Antibody recognition of a DUF6883 domain-containing protein

The target is a DUF6883 domain-containing protein from Cyanophyceae, or possibly one domain of it: MKLTSNLVIQDEKLTKYLLVYHAESDKSGYLALAGYSLDNWEVLKSDIIKAMEVAEIAKVKQTNWGIQFEVKSEWYGPNGRLIKVITIWQQDEGSDSVRFITLKPDRSQEK

The starting binder is an antibody Fv with heavy and light variable domains: VH: QVQLVQSGAEVKKPGASVKVSCKASGYTFTSYAIHWVRQAPGQGLEWMGYIRIKNGETKYNEKFRGKATMTSDTSASTAYMELSSLRSDDTAVYYCARGISTTRYLAYWGQGTTVTVSS VL: DIVMTQSPSTLSASVGDRVTITCKASQDVILFFAWYQQKPGKAPKLLISDAVILHSGVPSRFSGSGSGTEFTLTISSLQPDDFATYFCQQRSESLMTFGQGTKLEIK

Structure prediction before any mutation:
Amino acid sequence: MKLTSNLVIQDEKLTKYLLVYHAESDKSGYLALAGYSLDNWEVLKSDIIKAMEVAEIAKVKQTNWGIQFEVKSEWYGPNGRLIKVITIWQQDEGSDSVRFITLKPDRSQEK
Amino acid sequence: QVQLVQSGAEVKKPGASVKVSCKASGYTFTSYAIHWVRQAPGQGLEWMGYIRIKNGETKYNEKFRGKATMTSDTSASTAYMELSSLRSDDTAVYYCARGISTTRYLAYWGQGTTVTVSS
Amino acid sequence: DIVMTQSPSTLSASVGDRVTITCKASQDVILFFAWYQQKPGKAPKLLISDAVILHSGVPSRFSGSGSGTEFTLTISSLQPDDFATYFCQQRSESLMTFGQGTKLEIK
Repeated sequence: MKLTSNLVIQDEKLTKYLLVYHAESDKSGYLALAGYSLDNWEVLKSDIIKAMEVAEIAKVKQTNWGIQFEVKSEWYGPNGRLIKVITIWQQDEGSDSVRFITLKPDRSQEK
Repeated sequence: QVQLVQSGAEVKKPGASVKVSCKASGYTFTSYAIHWVRQAPGQGLEWMGYIRIKNGETKYNEKFRGKATMTSDTSASTAYMELSSLRSDDTAVYYCARGISTTRYLAYWGQGTTVTVSS
Repeated sequence: DIVMTQSPSTLSASVGDRVTITCKASQDVILFFAWYQQKPGKAPKLLISDAVILHSGVPSRFSGSGSGTEFTLTISSLQPDDFATYFCQQRSESLMTFGQGTKLEIK
């Protein structure tokens, strides 16, 4: 099943979180391998949204606050390298939109 | 324009009960849950639970199960929280609050109701 | 239950200072995290949602960062209006829990 709702990615999730170095649970280093940085954060936003058009929902979690979705995706980044991710989304209770929460590396098929 | 207006301060003796009201305006009351948050004097915030106005469903923080009862009156756009078997350590400010529609965070708060339990 | 531990419990600072308050979660809460400000006798006000998103009407000197288990609220240049108590909050699962609070006092 595909994530077909109204998708929302708040810009701060990219500019203040994903592409900013963190000492723990850093995402920026992984994303940099595919050519993403603060300089091209809009490309990352567009690529995530495009990937959701074809990717299938891997996991659905019912919570007290709404429904969480995990989506496995892979695509080629701006430097031509393949990136594999799990994106996490939330449809808040009473909302018709699905907001982006985070992503993490998809290491399920590592050699 | 979203407003939550709570009932006035209460002074009670141990063993009594109290019912705090929270009247909502400026939005469709049935579309949101009402949360209750307690703050004892000089202490932090404690989430007590919520009531989903649409269907009356409640969820309580385990600490307050059996102590607090959350109800609503849709025709009056009012949520209620009743505390039973009051003790001196129930003395606190009690807030009602509502989340924002695109997030689950408490963006709208009532002014608080002080409940004082003393012998 | 997810325990939220703030540090420091009390912070003394001067107008114009850069101030940092930390909150640690006992479990990974991803970005299901918020900061609130509370002044004496007033209800809390939402400052930051989803760890990094400034709530409408909140001054830009406030910023949030972190993810997972460690989160930070920063005030870049402290103003007189900012002396208050600050609470963190997690909301990753069925329960909502707050930190114990950090009181920011004028030095």

The site spans a helical patch of the target bearing Glu12, Lys13, Lys16 and Tyr17, a stretch of strands presenting Gln68, Gln90, Asp92, Arg99, Ile101 and Thr102, and loops carrying Asn64, Trp65 and Glu93. At the start, CDR-L1 and CDR-L2 cover the helical patch and part of the strands. Both antibody chains gather around target Trp65, and the heavy chain reaches the acidic target residues Asp92 and Glu93.

All structures and binding effects described here are predictions, and none has been measured. Antibody residues are marked heavy or light and numbered sequentially along each chain. Each round makes a mutation in the running best and is judged against it.

Round 1. Heavy R104G is predicted to stabilize the complex. The CDR-H3 arginine lies against target Asp92 and forms a salt bridge with it, but also brings its positive charge close to target Arg99. Glycine makes no lasting contact, and its neighbours engage instead: heavy Ser101 hydrogen-bonds to target Asp92, heavy Thr102 meets target Glu93, and heavy Thr103 bonds to the backbone of target Trp65. Heavy His35 loses its packing with target Trp65, as does light Ser94 with target Asn64. Relief of repulsion and a freer loop probably outweigh the losses. The mutation is carried forward.

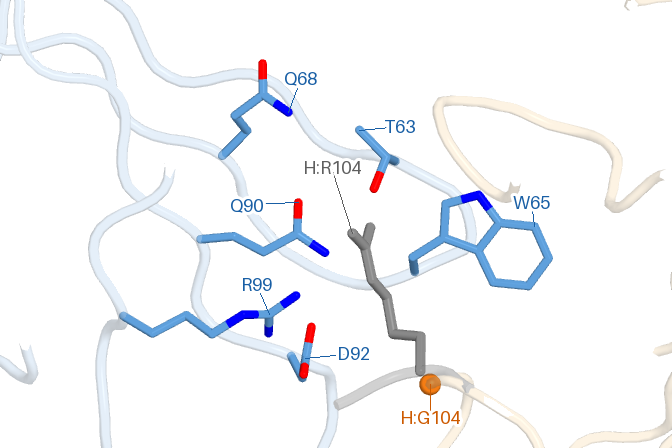
Heavy R104G, with the old side chain in gray, the new residue in orange, and target residues including Trp65, Asp92 and Arg99 in blue. Here and below, any dashes link polar atoms that lie close in one sampled model; the discussion ignores those that don't recur across predictions.

Round 2. Light E93Q leaves predicted binding about the same. In CDR-L3, glutamine gives up the glutamate's salt bridge to target Lys61 but keeps the hydrogen bond from its own backbone to target Trp65. The charge pair seems to add little, as is common where water competes for both partners. The running best is unchanged.

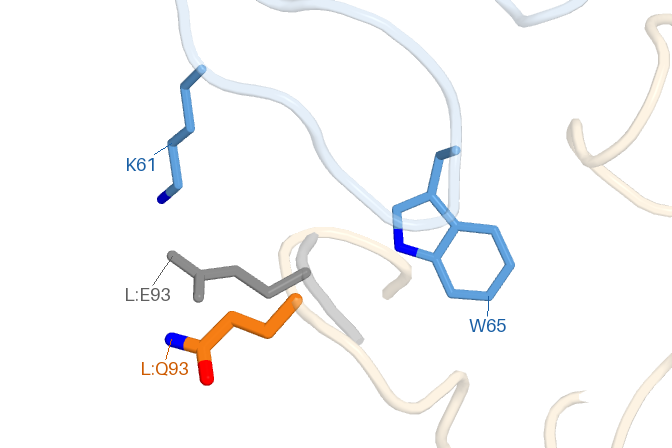
Light E93Q beside target Lys61 and Trp65.

Round 3. Light D50N makes the antibody far less likely to bind, by the model. This CDR-L2 aspartate rests against target Lys13 and forms salt bridges with it and with target Arg99. Asparagine is nearly the same size but neutral, which suggests that the charge between these basic residues is what matters. The mutant cannot be placed reliably on the target, so its contacts are unknown. Aspartate stays.

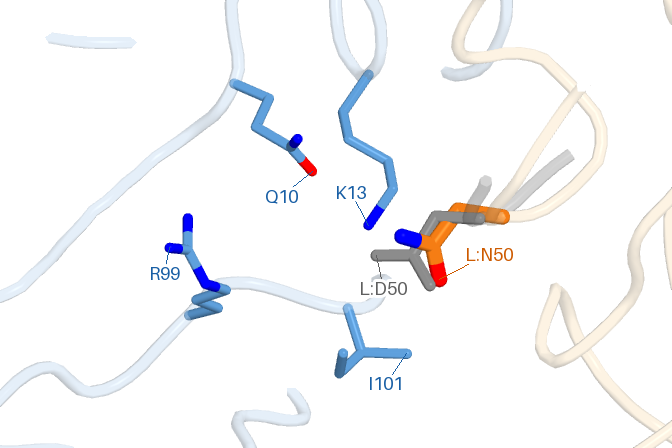
Light D50N among target Gln10, Lys13, Arg99 and Ile101.

Round 4. Light L31M comes out ahead in the prediction. In the running best, this CDR-L1 leucine touches target Lys13 and Tyr17. Methionine keeps those contacts and also reaches target Ile101, as leucine does in the starting design. Its longer, unbranched side chain plausibly spans the gap between helix and strand more easily. Although heavy Thr103 loses its bond to the backbone of target Trp65, the mutation joins the running best.

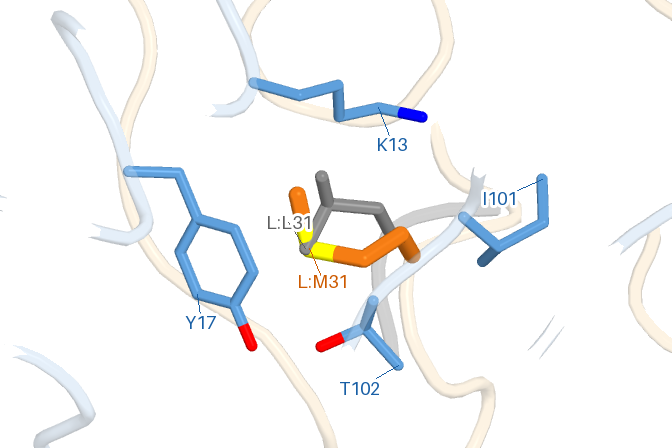
Light L31M with target Lys13, Tyr17, Ile101 and Thr102.

Round 5. Heavy K54S makes no appreciable difference to the prediction. Neither lysine nor serine at this CDR-H2 position is in sustained contact with the target, so the change in length and charge has little to act on. It is not adopted.

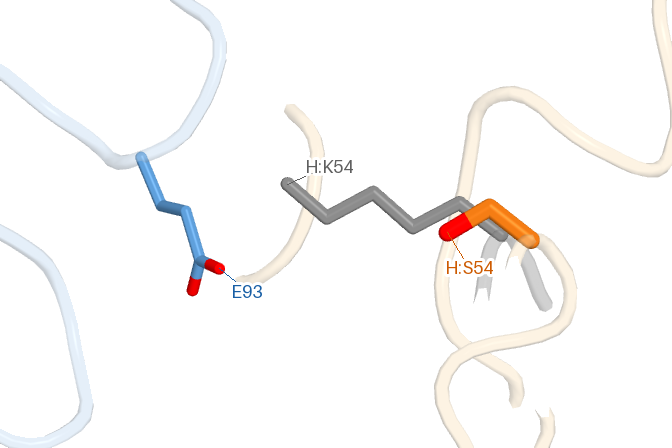
Heavy K54S shown with target Glu93.

Round 6. Light M31F brings a large predicted loss. Phenylalanine still lies against target Lys13 and Tyr17 but loses the methionine's contact with target Ile101. Hydrophobicity alone appears insufficient here, and a rigid ring may be unable to follow a surface that a flexible chain can. Methionine is retained.

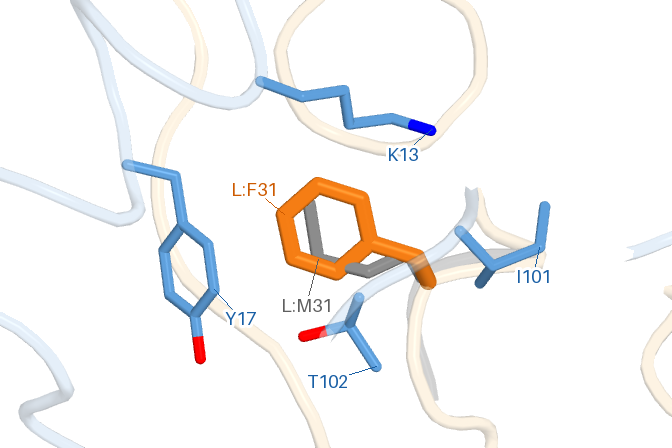
Light M31F beside target Lys13, Tyr17 and Ile101.

Round 7. With light F32Y, the antibody is more likely to bind, by the model. The CDR-L1 phenylalanine sits against target Gln68, Gln90 and Ile101. Tyrosine preserves the packing with Gln90 and Ile101 and adds hydrogen bonds to Gln68 and Gln90, so its hydroxyl appears to suit the amides beside the ring. Further hydrogen bonds form to the target backbone, from heavy Tyr50 to Asn64, from heavy Thr103 to Trp65, and from the main chain of heavy Thr102 to Glu93. Better seating of the whole Fv may therefore contribute. This design becomes the running best.

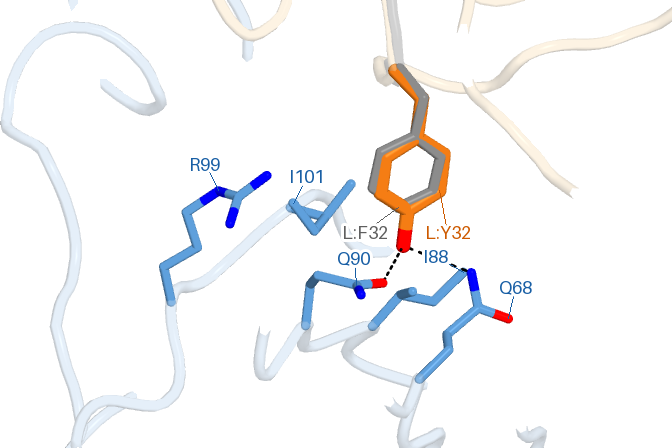
Light F32Y among target Gln68, Ile88, Gln90, Arg99 and Ile101.

Round 8. Heavy R52H comes out about level in the prediction. The CDR-H2 arginine hydrogen-bonds to the backbone of target Asn64 and lies along target Glu93, forming a salt bridge. Histidine keeps only the packing with Glu93, and the main-chain bond between heavy Thr102 and that residue also goes. The contacts do not explain why these losses cost so little. Arginine remains.

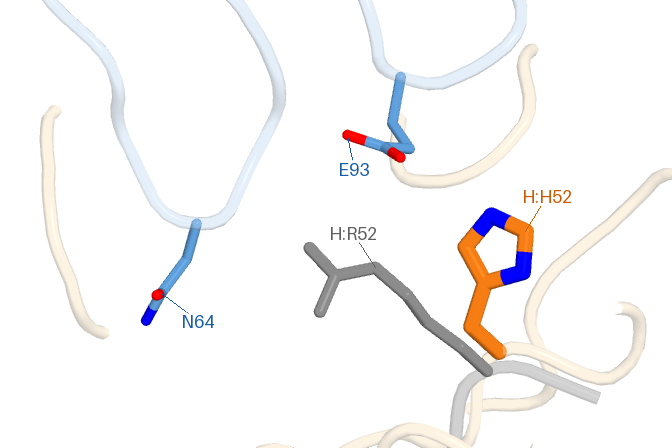
Heavy R52H next to target Asn64 and Glu93.

Round 9. Heavy K59R is predicted to be roughly neutral. The CDR-H2 lysine leans on target Asn64, whereas arginine hydrogen-bonds to it. One modest interaction seems to replace another, and the running best keeps lysine.

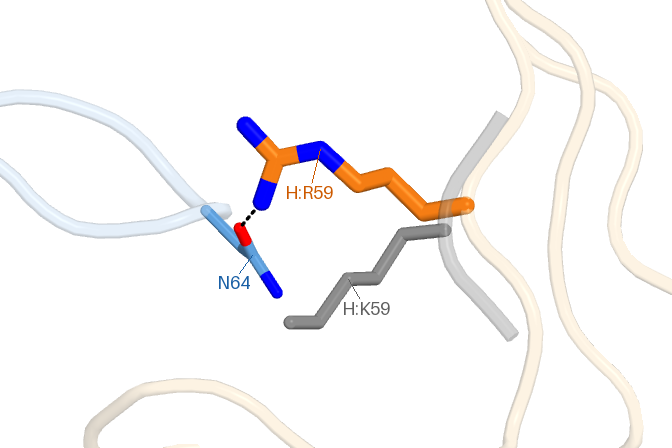
Heavy K59R beside target Asn64.

Round 10. Light I30Q is predicted to destabilize the complex. The CDR-L1 isoleucine's packing against target Thr102 gives way to a hydrogen bond from glutamine to target Gln68. An amide must shed water to make such a bond, and the return probably falls short of the lost nonpolar contact. The mutation is dropped.

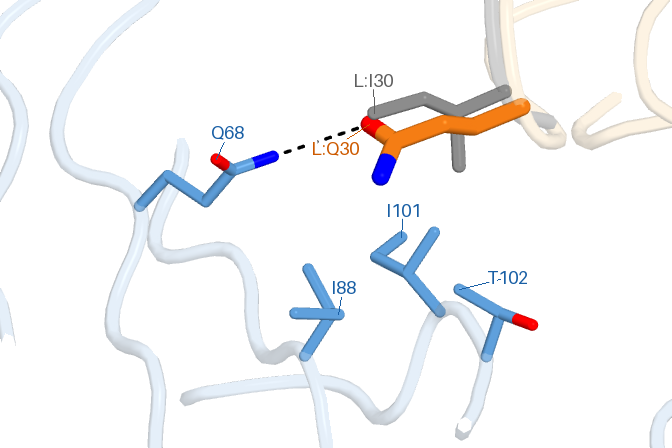
Light I30Q with target Gln68, Ile88, Ile101 and Thr102.

Round 11. Light E93D yields neither a predicted gain nor a loss. Aspartate keeps the negative charge and the backbone hydrogen bond to target Trp65, but the shorter side chain no longer pairs with target Lys61. As with glutamine, that salt bridge looks dispensable. Glutamate stays in place.

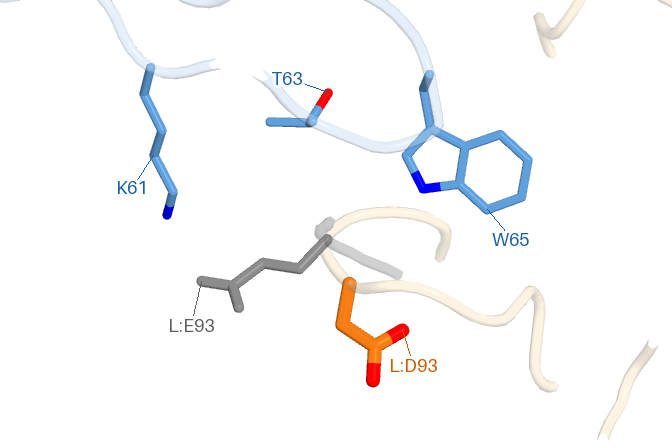
Light E93D near target Lys61, Thr63 and Trp65.

Round 12. Light L95W leaves the modelled stability essentially unchanged. The CDR-L3 leucine only grazes target Asn64 and Trp65, and tryptophan merely brushes the latter, while heavy Tyr50 loses its bond to the backbone of target Asn64. The added bulk finds no substantial contact and is not carried forward.

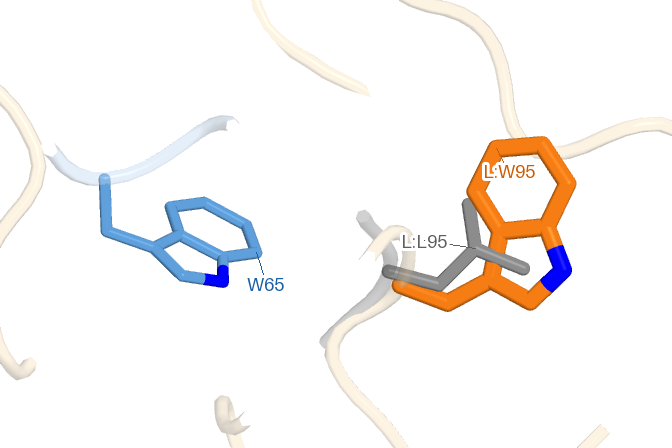
Light L95W shown with target Trp65.

Round 13. Light M31A comes out behind in the prediction. Alanine loses target Tyr17 and scarcely reaches target Lys13 and Ile101. Nearby, light Asp50 exchanges its packing and salt bridge with target Lys13 for a backbone hydrogen bond, and the main-chain bond from heavy Thr102 to target Glu93 disappears. Methionine, which is kept, may thus both fill space and support the neighbouring charge pair.

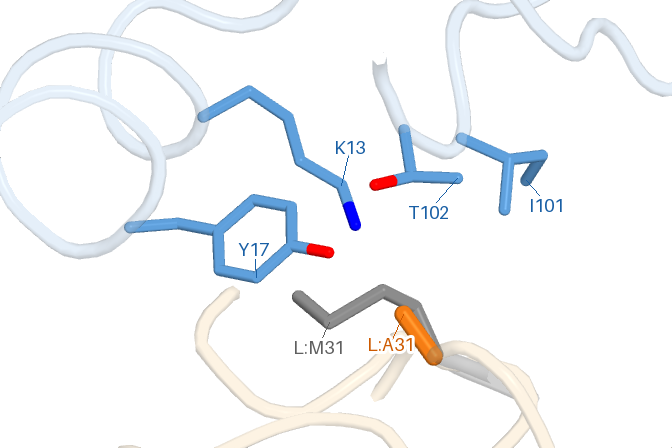
Light M31A among target Lys13, Tyr17 and Ile101.

Round 14. Heavy T103W gives a predicted loss. The CDR-H3 threonine nestles against target Trp65 and bonds to its backbone. Tryptophan keeps the packing but loses that bond, instead touching and hydrogen-bonding to target Glu93. Meanwhile the heavy Tyr50 bond and heavy Lys59 contact with target Asn64 vanish, along with the main-chain bond from heavy Thr102 to target Glu93. The large ring probably makes its contacts at its neighbours' expense, and threonine is retained.

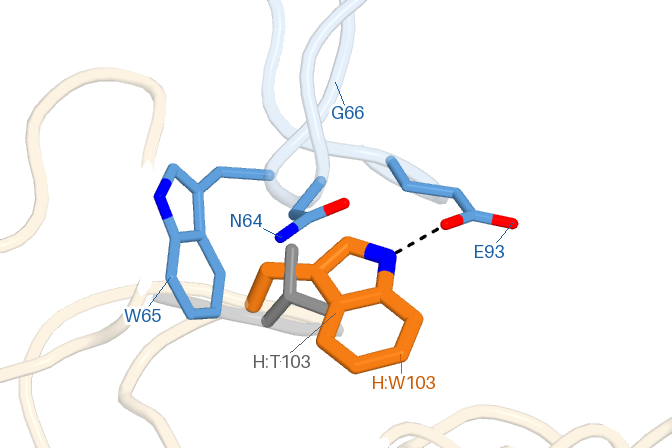
Heavy T103W beside target Asn64, Trp65, Gly66 and Glu93.

Round 15. Light M31D is predicted to destabilize the complex greatly. Aspartate forms a salt bridge with target Lys13 and still touches target Tyr17, but gives up the methionine's packing with target Lys13 and Ile101. Light Asp50 trades its packing with target Lys13 for a backbone hydrogen bond, and light Ser67 gains a bond to target Tyr17. Heavy Tyr50 loses its bond to target Asn64, and heavy Thr102 its main-chain bond to target Glu93. Placing a carboxylate in a largely nonpolar space likely costs much more than the new polar contacts repay. The running best stands.

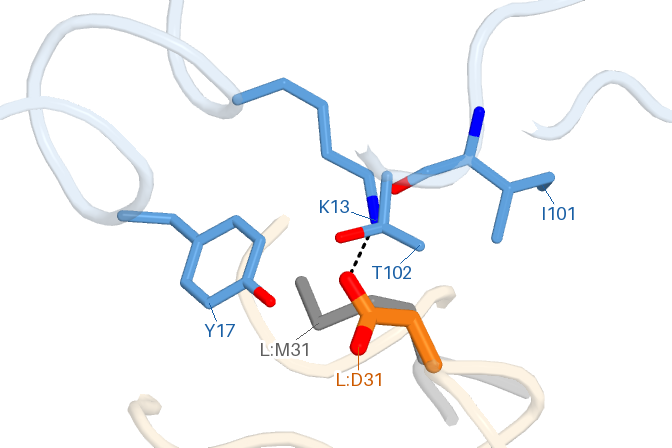
Light M31D with target Lys13, Tyr17, Ile101 and Thr102.

Round 16. Light R91Y leaves the antibody less likely to bind, by the model. The CDR-L3 arginine lies against target Trp65 and pairs with target Asp92, despite being close to target Arg99. Tyrosine removes that repulsion but retains only the hydrogen bond from its backbone to target Trp65. Also lost are the heavy Trp47 contact and heavy Thr103 bond with target Trp65, and the heavy Lys59 contact with target Asn64. Unlike heavy Arg104, this arginine seems worth its electrostatic cost, and it stays.

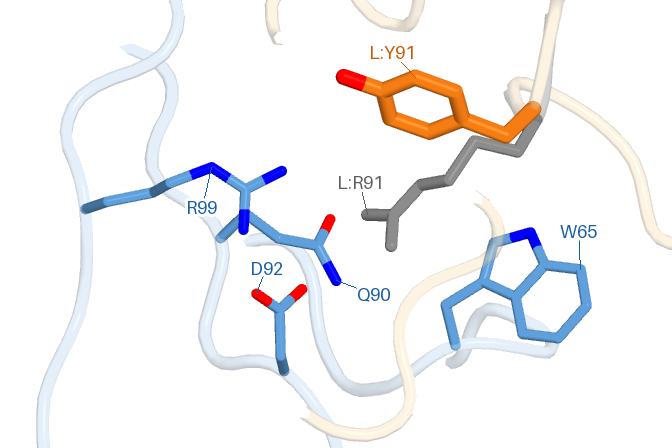
Light R91Y among target Trp65, Gln90, Asp92 and Arg99.

The best design overall is that of round 7, which combines heavy R104G with light L31M and F32Y. It comes out far ahead of the starting antibody in the prediction, and its interface is modelled with confidence.

Its sequence is: VH: QVQLVQSGAEVKKPGASVKVSCKASGYTFTSYAIHWVRQAPGQGLEWMGYIRIKNGETKYNEKFRGKATMTSDTSASTAYMELSSLRSDDTAVYYCARGISTTGYLAYWGQGTTVTVSS VL: DIVMTQSPSTLSASVGDRVTITCKASQDVIMYFAWYQQKPGKAPKLLISDAVILHSGVPSRFSGSGSGTEFTLTISSLQPDDFATYFCQQRSESLMTFGQGTKLEIK

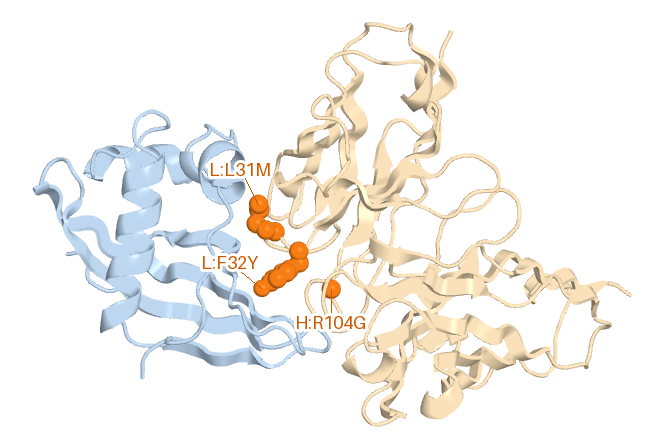
The final complex, with the target in pale blue, the antibody in pale orange, and heavy R104G, light L31M and light F32Y as orange spheres.

Across the target's helix and strands, the predictions favor a closely fitted light chain. Light position 50 needs a negative charge between target Lys13 and Arg99. Light position 31 does best with a flexible, nonpolar methionine spanning target Lys13, Tyr17 and Ile101, and light position 32 with a tyrosine that bonds to target Gln68 and Gln90. Light position 30 prefers nonpolar isoleucine against target Thr102 to a polar glutamine.

Around target Trp65, Asp92 and Glu93, the predictions favor arginine at light position 91 and compact residues in CDR-H3, with threonine at heavy 103 and glycine rather than arginine at heavy 104. The substitutions tried at heavy 52, 54 and 59 and at light 93 and 95 matter little. The changes most to avoid are neutralizing light Asp50 and putting phenylalanine or aspartate at light 31, followed by shrinking that residue to alanine or crowding heavy 103 with tryptophan. On this surface, a new polar contact is expected to help most when the packing around it is preserved.